Mutations in a minibinder against a YdhG-like domain-containing protein

Target, the YdhG-like domain-containing protein from a Marinimicrobia bacterium: MNKRADYGNNADGWFAALDDSIAPVATELRSLIQKAAPDATECIKWGMPNYEKDGSICAIRTGKEFVALQFGPIGTSLEDSDGLLEGTGKAMRHVKIRSKTNLKKRLFTSWIKQAAKG

Starting binder: SYFSPREKQEIEEIIDRFKEIVWRNADAPASEIRRLFEAALEEFGVSEKVKRRARRIASRLMRIIFGPNQ

Computed backbone of the complex, before any changes:
């Protein structure tokens, strides 16, 4: 199998290994996703936590100084009147969170619930 | 055309790698995704027949993700 060795793993180890500069934001985002989509399955795919229920809901991607809430093919259909979602294509969108003030709990919960409904 | 079970599994693994490239590189333009995929495809050690099929599938997915021509 040419998949990553961590494919399908429980995500606890991934979060435990995060750099201290982004770990608090990532952990808070994890809690938000679990609360917004309590029936979703969490596992590692493509080197990151993926959240799924009858298809993809979202994933957590990290960069050096940010945590991204990332949506797959339905990302461009999410309600985003403030223009906070990023992405250049027709399908995928994400938002980067560089501090806790960027973590818009009500808005992100709404996006996650929209993504979970399909 | 005709693909053996082994070849079908190889194609599925290549397409999974394509998805990994897309999800890990959300800020990259389509041209960079394509470049990364071609580099990764050469790592698989599979036949040219399998590579051609995987490229066709990946191209269709690129049109869905990025639109018909970037």
């Amino acid at each position: 199998m040419n998949k990553r060795a961590d494919y399908g793993n429980n995500a606890d180890g991934w979060f435990a290994a995060l750099d201290d500069s982004i770990a608090p934001v990532a952990t808070e985002l994890r809690s938000l996703i679990q609360k917004a989509a309590p029936d979703a399955t969490e596992c590692i795919k493509w080197g990151m936590p993926n959240y799924e229920k009858d298809g993809s809901i979202c994933a957590i991607r990290t960069g050096k100084e940010f945590v991204a809430l990332q949506f797959g093919p339905i990302g461009t259909s999410l309600e985003d009147s403030d223009g906070l979602l990023e992405g250049t294509g027709k399908a995928m969108r994400h938002v980067k969170i560089r501090s806790k003030t960027n973590l818009k709990k009500r808005l992100f919960t709404s996006w996650i619930k929209q993504a979970a409904k399909g | 055309s005709y693909f053996s079970p082994r070849e079908k599994q190889e194609i599925e693994e290549i397409i999974d790698r394509f998805k990994e490239i897309v999800w890990r590189n959300a800020d990259a333009p389509a041209s960079e995704i394509r470049r990364l995929f071609e580099a990764a495809l050469e790592e698989f050690g599979v036949s040219e027949k399998v590579k051609r099929r995987a490229r066709r599938i990946a191209s269709r997915l690129m049109r869905i993700i990025f639109g018909p021509n970037q």

All structures and binding outcomes here were computed, and none was measured.

1. Asp16Glu + Glu20Gln + Arg24Tyr changed the binder's first helix. Asp16 had touched target Lys3 and hydrogen-bonded to target Trp46, while Glu20 lay against that tryptophan and formed a salt bridge with target Arg4. Binder Arg24 had hydrogen-bonded to the tryptophan's backbone. Predicted affinity fell sharply, and the starting design remained the baseline. No reliable binding pose emerged, and the three effects could not be separated.

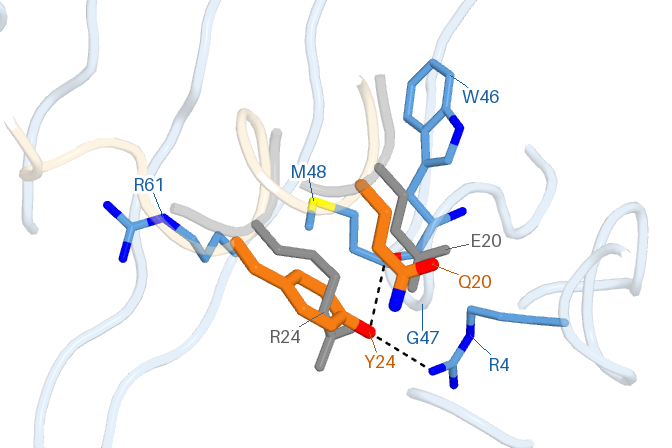
Arg24Tyr and Glu20Gln near target Arg4, Trp46 and Met48, with old side chains gray, new ones orange and target residues blue. In every panel, a dashed line is a polar contact in that particular model; the text counts only contacts that most of the models share.

2. Arg24Gln replaced the arginine that bonded to the backbone of target Trp46 and sat near target Arg4. The variant ranked higher and became the baseline. Glutamine kept the hydrogen bond, so the predicted gain probably came from removing repulsion between two positive charges.

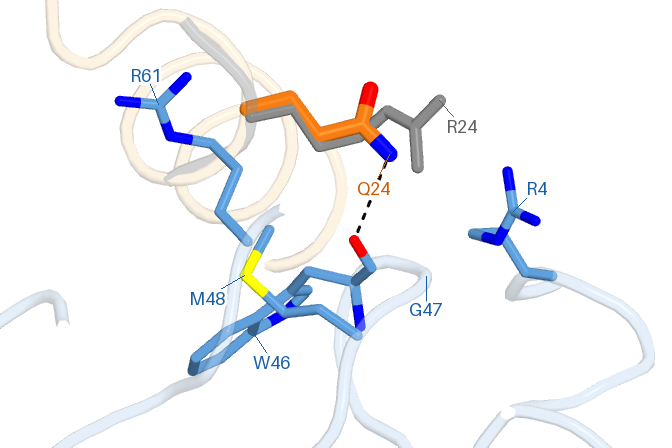
Arg24Gln beside target Arg4, Trp46 and Met48.

3. Glu20Trp changed the binder residue that paired with target Arg4 and rested on target Trp46. Predicted affinity decreased, and the mutation was dropped. The new ring contacted Trp46 and hydrogen-bonded to its backbone, and binder Gln24 reached target Met48. These additions apparently did not repay the lost salt bridge.

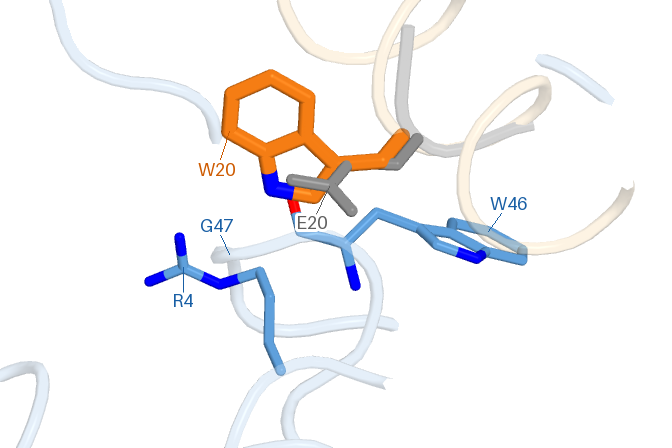
Glu20Trp with target Arg4, Trp46 and Gly47.

4. Asp16Leu + Lys19Arg + Asp27Met altered two patches. Binder Asp16 had contacted target Lys3 and, like binder Lys19, target Trp46. In the binder's loop, Asp27 had formed salt bridges with target Arg61 and Lys96 and a hydrogen bond with target His94. The result was a large predicted loss, and the baseline stood. The binder could not be placed with confidence, plausibly because two carboxylates with polar partners had become nonpolar.

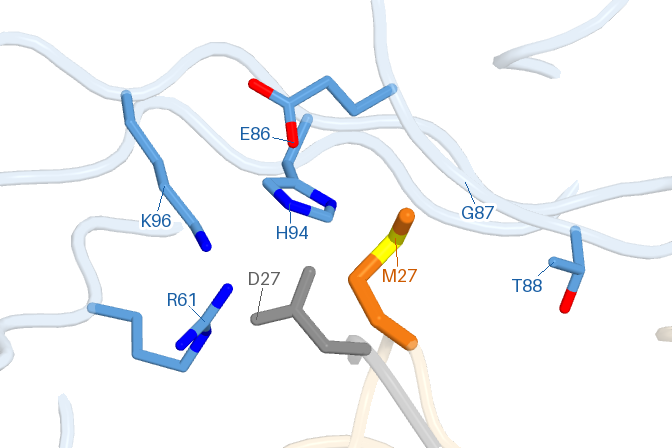
Asp27Met laid onto the baseline pose, near target Arg61, Glu86, His94 and Lys96.

5. Ala26Pro changed a loop residue that had only grazed target Arg61, Gln70 and His94. Predicted affinity was essentially unchanged, so alanine stayed. Proline fitted more closely against all three, while binder Gln24 and Phe66 met target Met48 and Gly89, respectively. Binder Asp27 lost its salt bridge to Arg61, which may have cancelled the added packing.

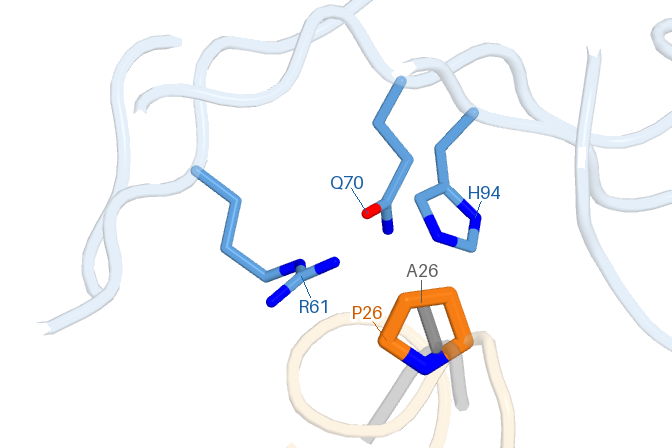
Ala26Pro beside target Arg61, Gln70 and His94.

6. Ile64Glu put a charge in the third helix, where isoleucine had brushed target Lys90 and Ala91. It ranked level with the baseline and was not kept. Glutamate made the same faint contacts, suggesting that this side chain contributed little in this pose. Elsewhere, binder Glu13 picked up target Met1.

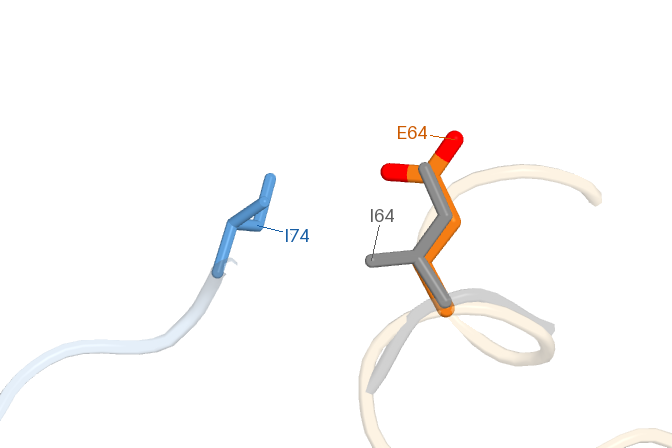
Ile64Glu near target Ile74.

7. Lys19His exchanged a side chain lying against target Trp46. There was no clear predicted gain or loss, and lysine stayed. Histidine leaned on the same tryptophan, so either residue seemed able to supply that contact.

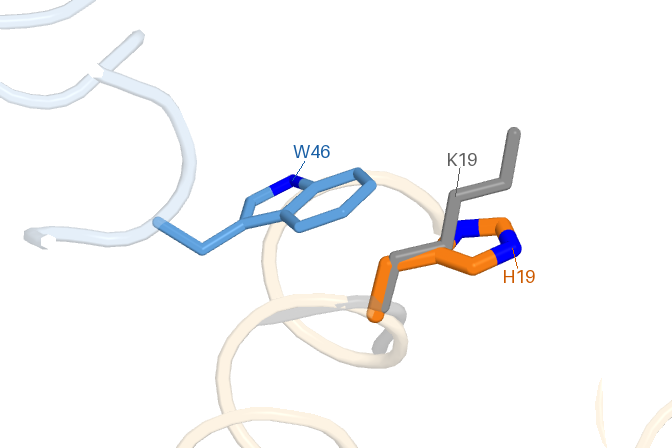
Lys19His beside target Trp46.

8. Trp23Lys replaced a binder ring nestled among target Trp46, Met48, Ala59, Gln70, Gly72 and Met92. It was predicted to destabilize the complex severely and was discarded. No dependable pose was found. A flexible, charged lysine probably could not fill this largely nonpolar pocket as the broad indole had.

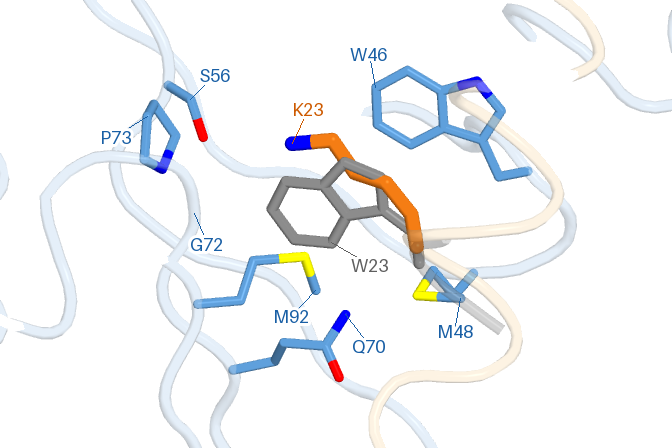
Trp23Lys among target Trp46, Met48, Gln70 and Met92.

9. Ala28Lys lengthened a loop residue in marginal contact with target Thr88. The variant ranked lower and was set aside. Lysine still only skimmed Thr88, and binder Asp27 no longer sat near the like charge of target Glu86. These contacts did not explain the result.

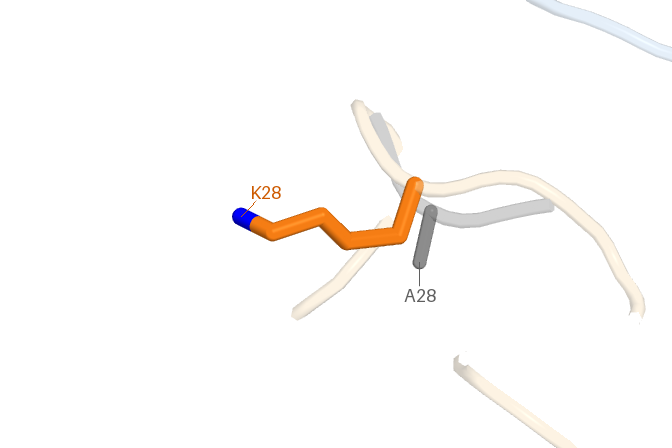
Ala28Lys, with no target residue close enough to be drawn.

10. Lys19Asp + Trp23Thr + Gly67Pro changed, respectively, a contact with target Trp46, the ring in the pocket, and a loop residue at the edge of target Lys90. Predicted affinity decreased steeply, and none was carried forward. The complex had no convincing arrangement. Losing binder Trp23 was a likely contributor given step 8, although this step did not isolate it.

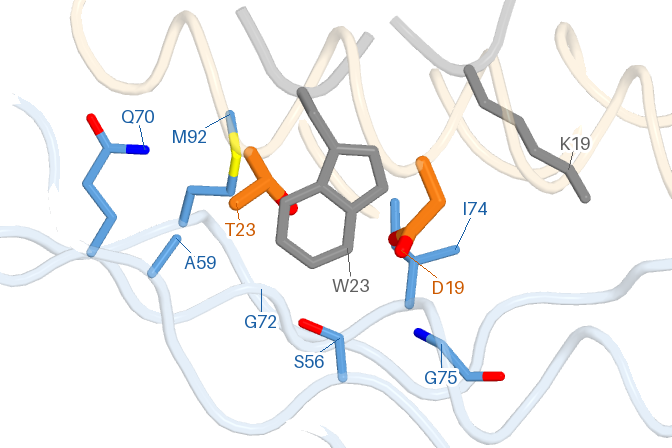
Trp23Thr and Lys19Asp, with target Ala59, Gln70, Gly72 and Met92.

11. Ala28Asp placed an acid where alanine had lightly touched target Thr88. It ranked far lower, and alanine was retained. There was no trustworthy pose to interpret. Since both charges had fared poorly here, the loop may need a small, neutral residue to hold its shape.

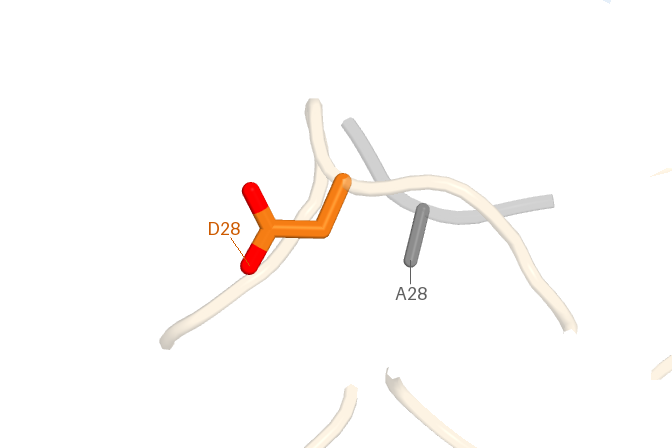
Ala28Asp, with no target residue within drawing range.

12. Glu20Val + Glu43Asp + Phe44Met replaced the partner of target Arg4 and two binder residues that had scarcely reached target Met1. A large predicted loss left the baseline in place. The binder's position was uncertain. Valine could not form the salt bridge, which echoed step 3, but the other mutations may also have mattered.

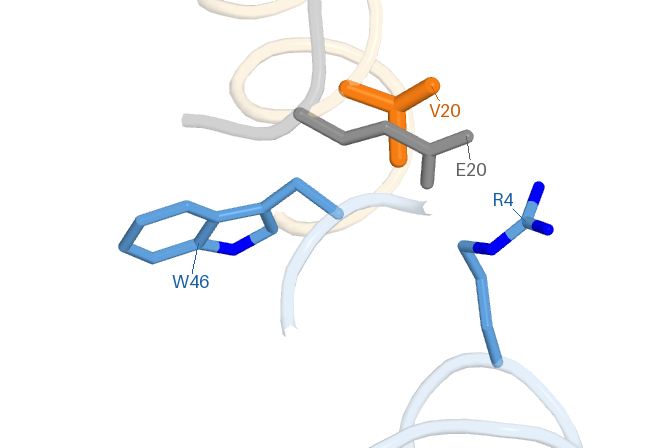
Glu20Val beside target Arg4 and Trp46.

13. Asp27Leu changed the loop aspartate that engaged target Arg61, Lys96 and His94 near target Glu86. Predicted affinity fell a long way, and the mutation was rejected. No reliable pose remained. Leucine has a similar branched shape but no charge or side-chain hydrogen bonding, so it probably suited this mostly basic patch poorly.

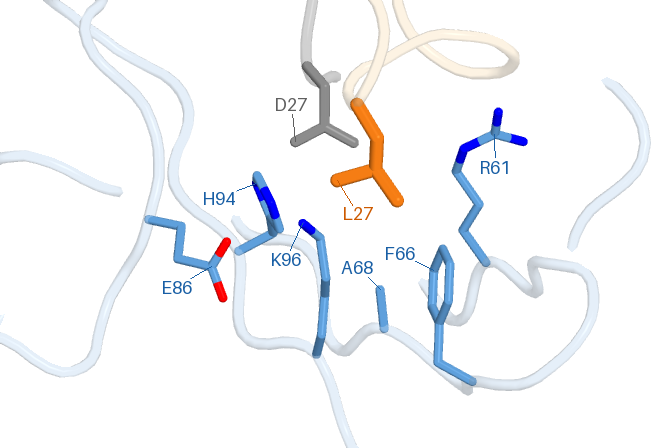
Asp27Leu near target Arg61, Glu86, His94 and Lys96.

14. Ala26Pro + Arg63Val + Ile64Glu changed the binder's loop and third helix. Ala26 had lightly touched target Arg61, Gln70 and His94, Arg63 had no consistent partner, and Ile64 had grazed target Lys90 and Ala91. Predicted affinity rose greatly, and all three joined Gln24 in the baseline. Pro26 settled against target Arg61, Gln70, Met92 and His94, with backbone hydrogen bonding to target Thr88. Glu64 met target Ile74, while Val63 only brushed target Lys90. Binder Val22 and Trp23 shifted from target Met92 to Pro73, and Trp23 also gave up its packing on target Gln70. The binder appeared to have reseated, perhaps helped by a stiffer loop. Ala26Pro and Ile64Glu had each been neutral alone, and Arg63Val was never tested singly, so no one mutation could take the credit.

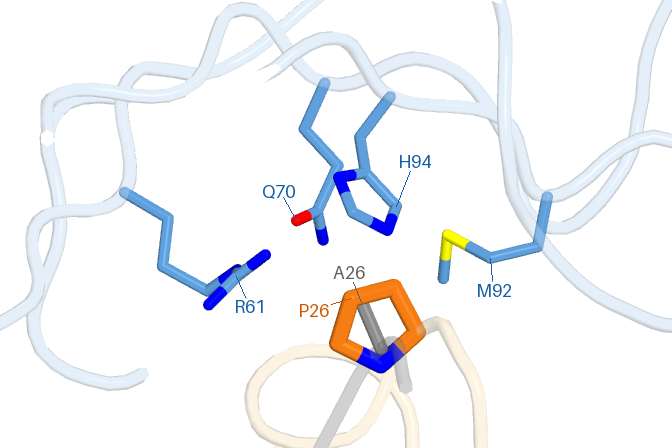
Ala26Pro among target Arg61, Gln70, Met92 and His94.

15. Gln24Gly removed the side chain that hydrogen-bonded to the backbone of target Trp46. The variant ranked far lower than the new baseline and was dropped. It had no well-defined pose. Glycine could not supply that bond and tends to loosen helices, and either effect could have contributed.

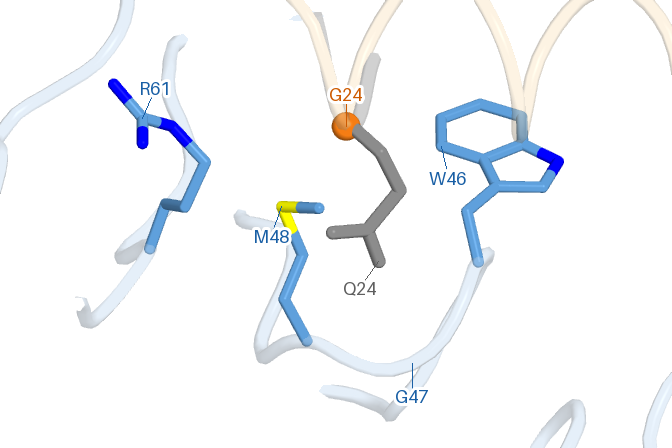
Gln24Gly near target Trp46, Gly47, Met48 and Arg61.

16. Glu20Tyr put a ring in place of the acid contacting target Arg4 and Trp46. It was predicted to destabilize the complex strongly, so glutamate stayed. Tyrosine touched both residues but made no salt bridge. Binder Val22 and Trp23 slipped back from target Pro73 to Met92, and binder Pro26 lost its main-chain bond to the backbone of target Thr88. The charge pair may therefore have helped hold the whole binder in position.

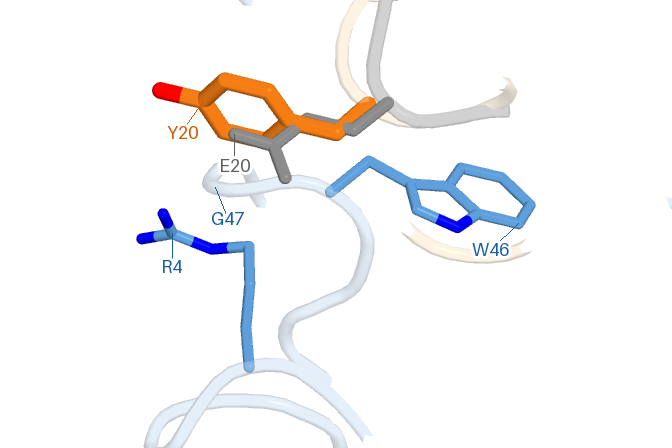
Glu20Tyr with target Arg4, Trp46 and Gly47.

17. Glu13Asp shortened a first-helix residue resting on target Asn2. Predicted affinity held about steady, and the baseline was kept. Aspartate made only glancing contact with target Met1, Asn2 and Lys3, suggesting that close packing at this edge mattered little.

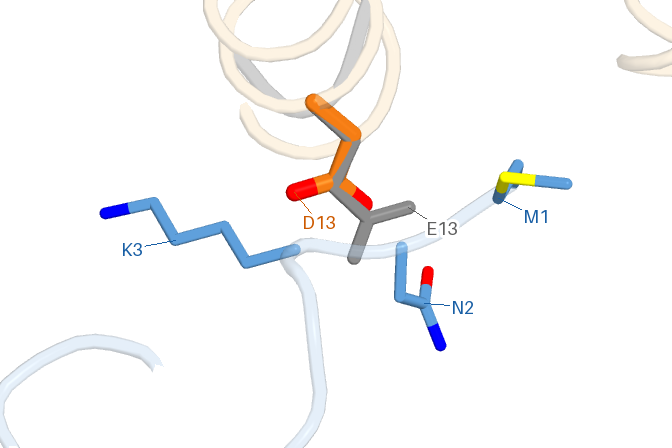
Glu13Asp near target Met1, Asn2 and Lys3.

The best design came from step 14, carried Arg24Gln + Ala26Pro + Arg63Val + Ile64Glu, and ranked far higher than the start, with a confidently predicted interface.

Final binder: SYFSPREKQEIEEIIDRFKEIVWQNPDAPASEIRRLFEAALEEFGVSEKVKRRARRIASRLMVEIFGPNQ

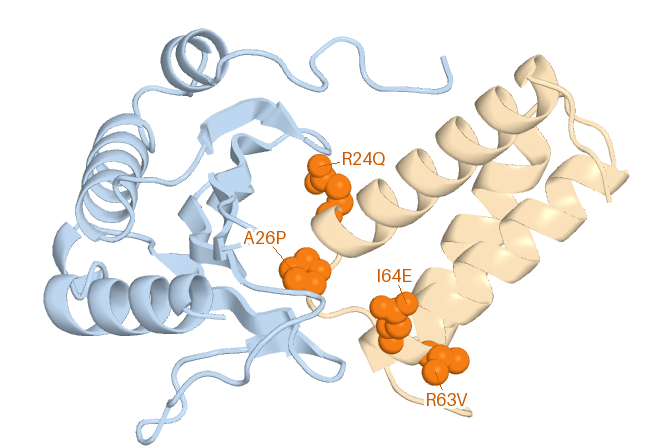
The final complex, with the target pale blue, the binder pale orange and side chains that differ from the start as orange spheres.

Against this target, the predictions favored a first helix gathered around target Trp46. On the binder, that meant tryptophan at 23 for the nonpolar pocket, glutamate at 20 to pair with target Arg4, and a neutral hydrogen-bonding side chain, glutamine, at 24. Binder Asp16 also bonded to Trp46, though it was never mutated alone. Position 19 tolerated histidine, and position 13 tolerated aspartate.

In the binder's loop, the predictions favored aspartate at 27 and alanine at 28. Asp27 kept its hydrogen bond to target His94 in the final model, although its earlier salt bridges were no longer evident. Binder Pro26, Val63 and Glu64 were favored as a set, with the loop backbone bonded to target Thr88 and the third helix, including Ile65, lying against target Pro73 and Ile74.

The changes to avoid, by these predictions, were a positive charge at 24 near target Arg4, glycine at 24, lysine at 23, leucine at 27, either charge at 28, and aromatic rings at 20. New packing did not make up for a lost salt bridge at that last position.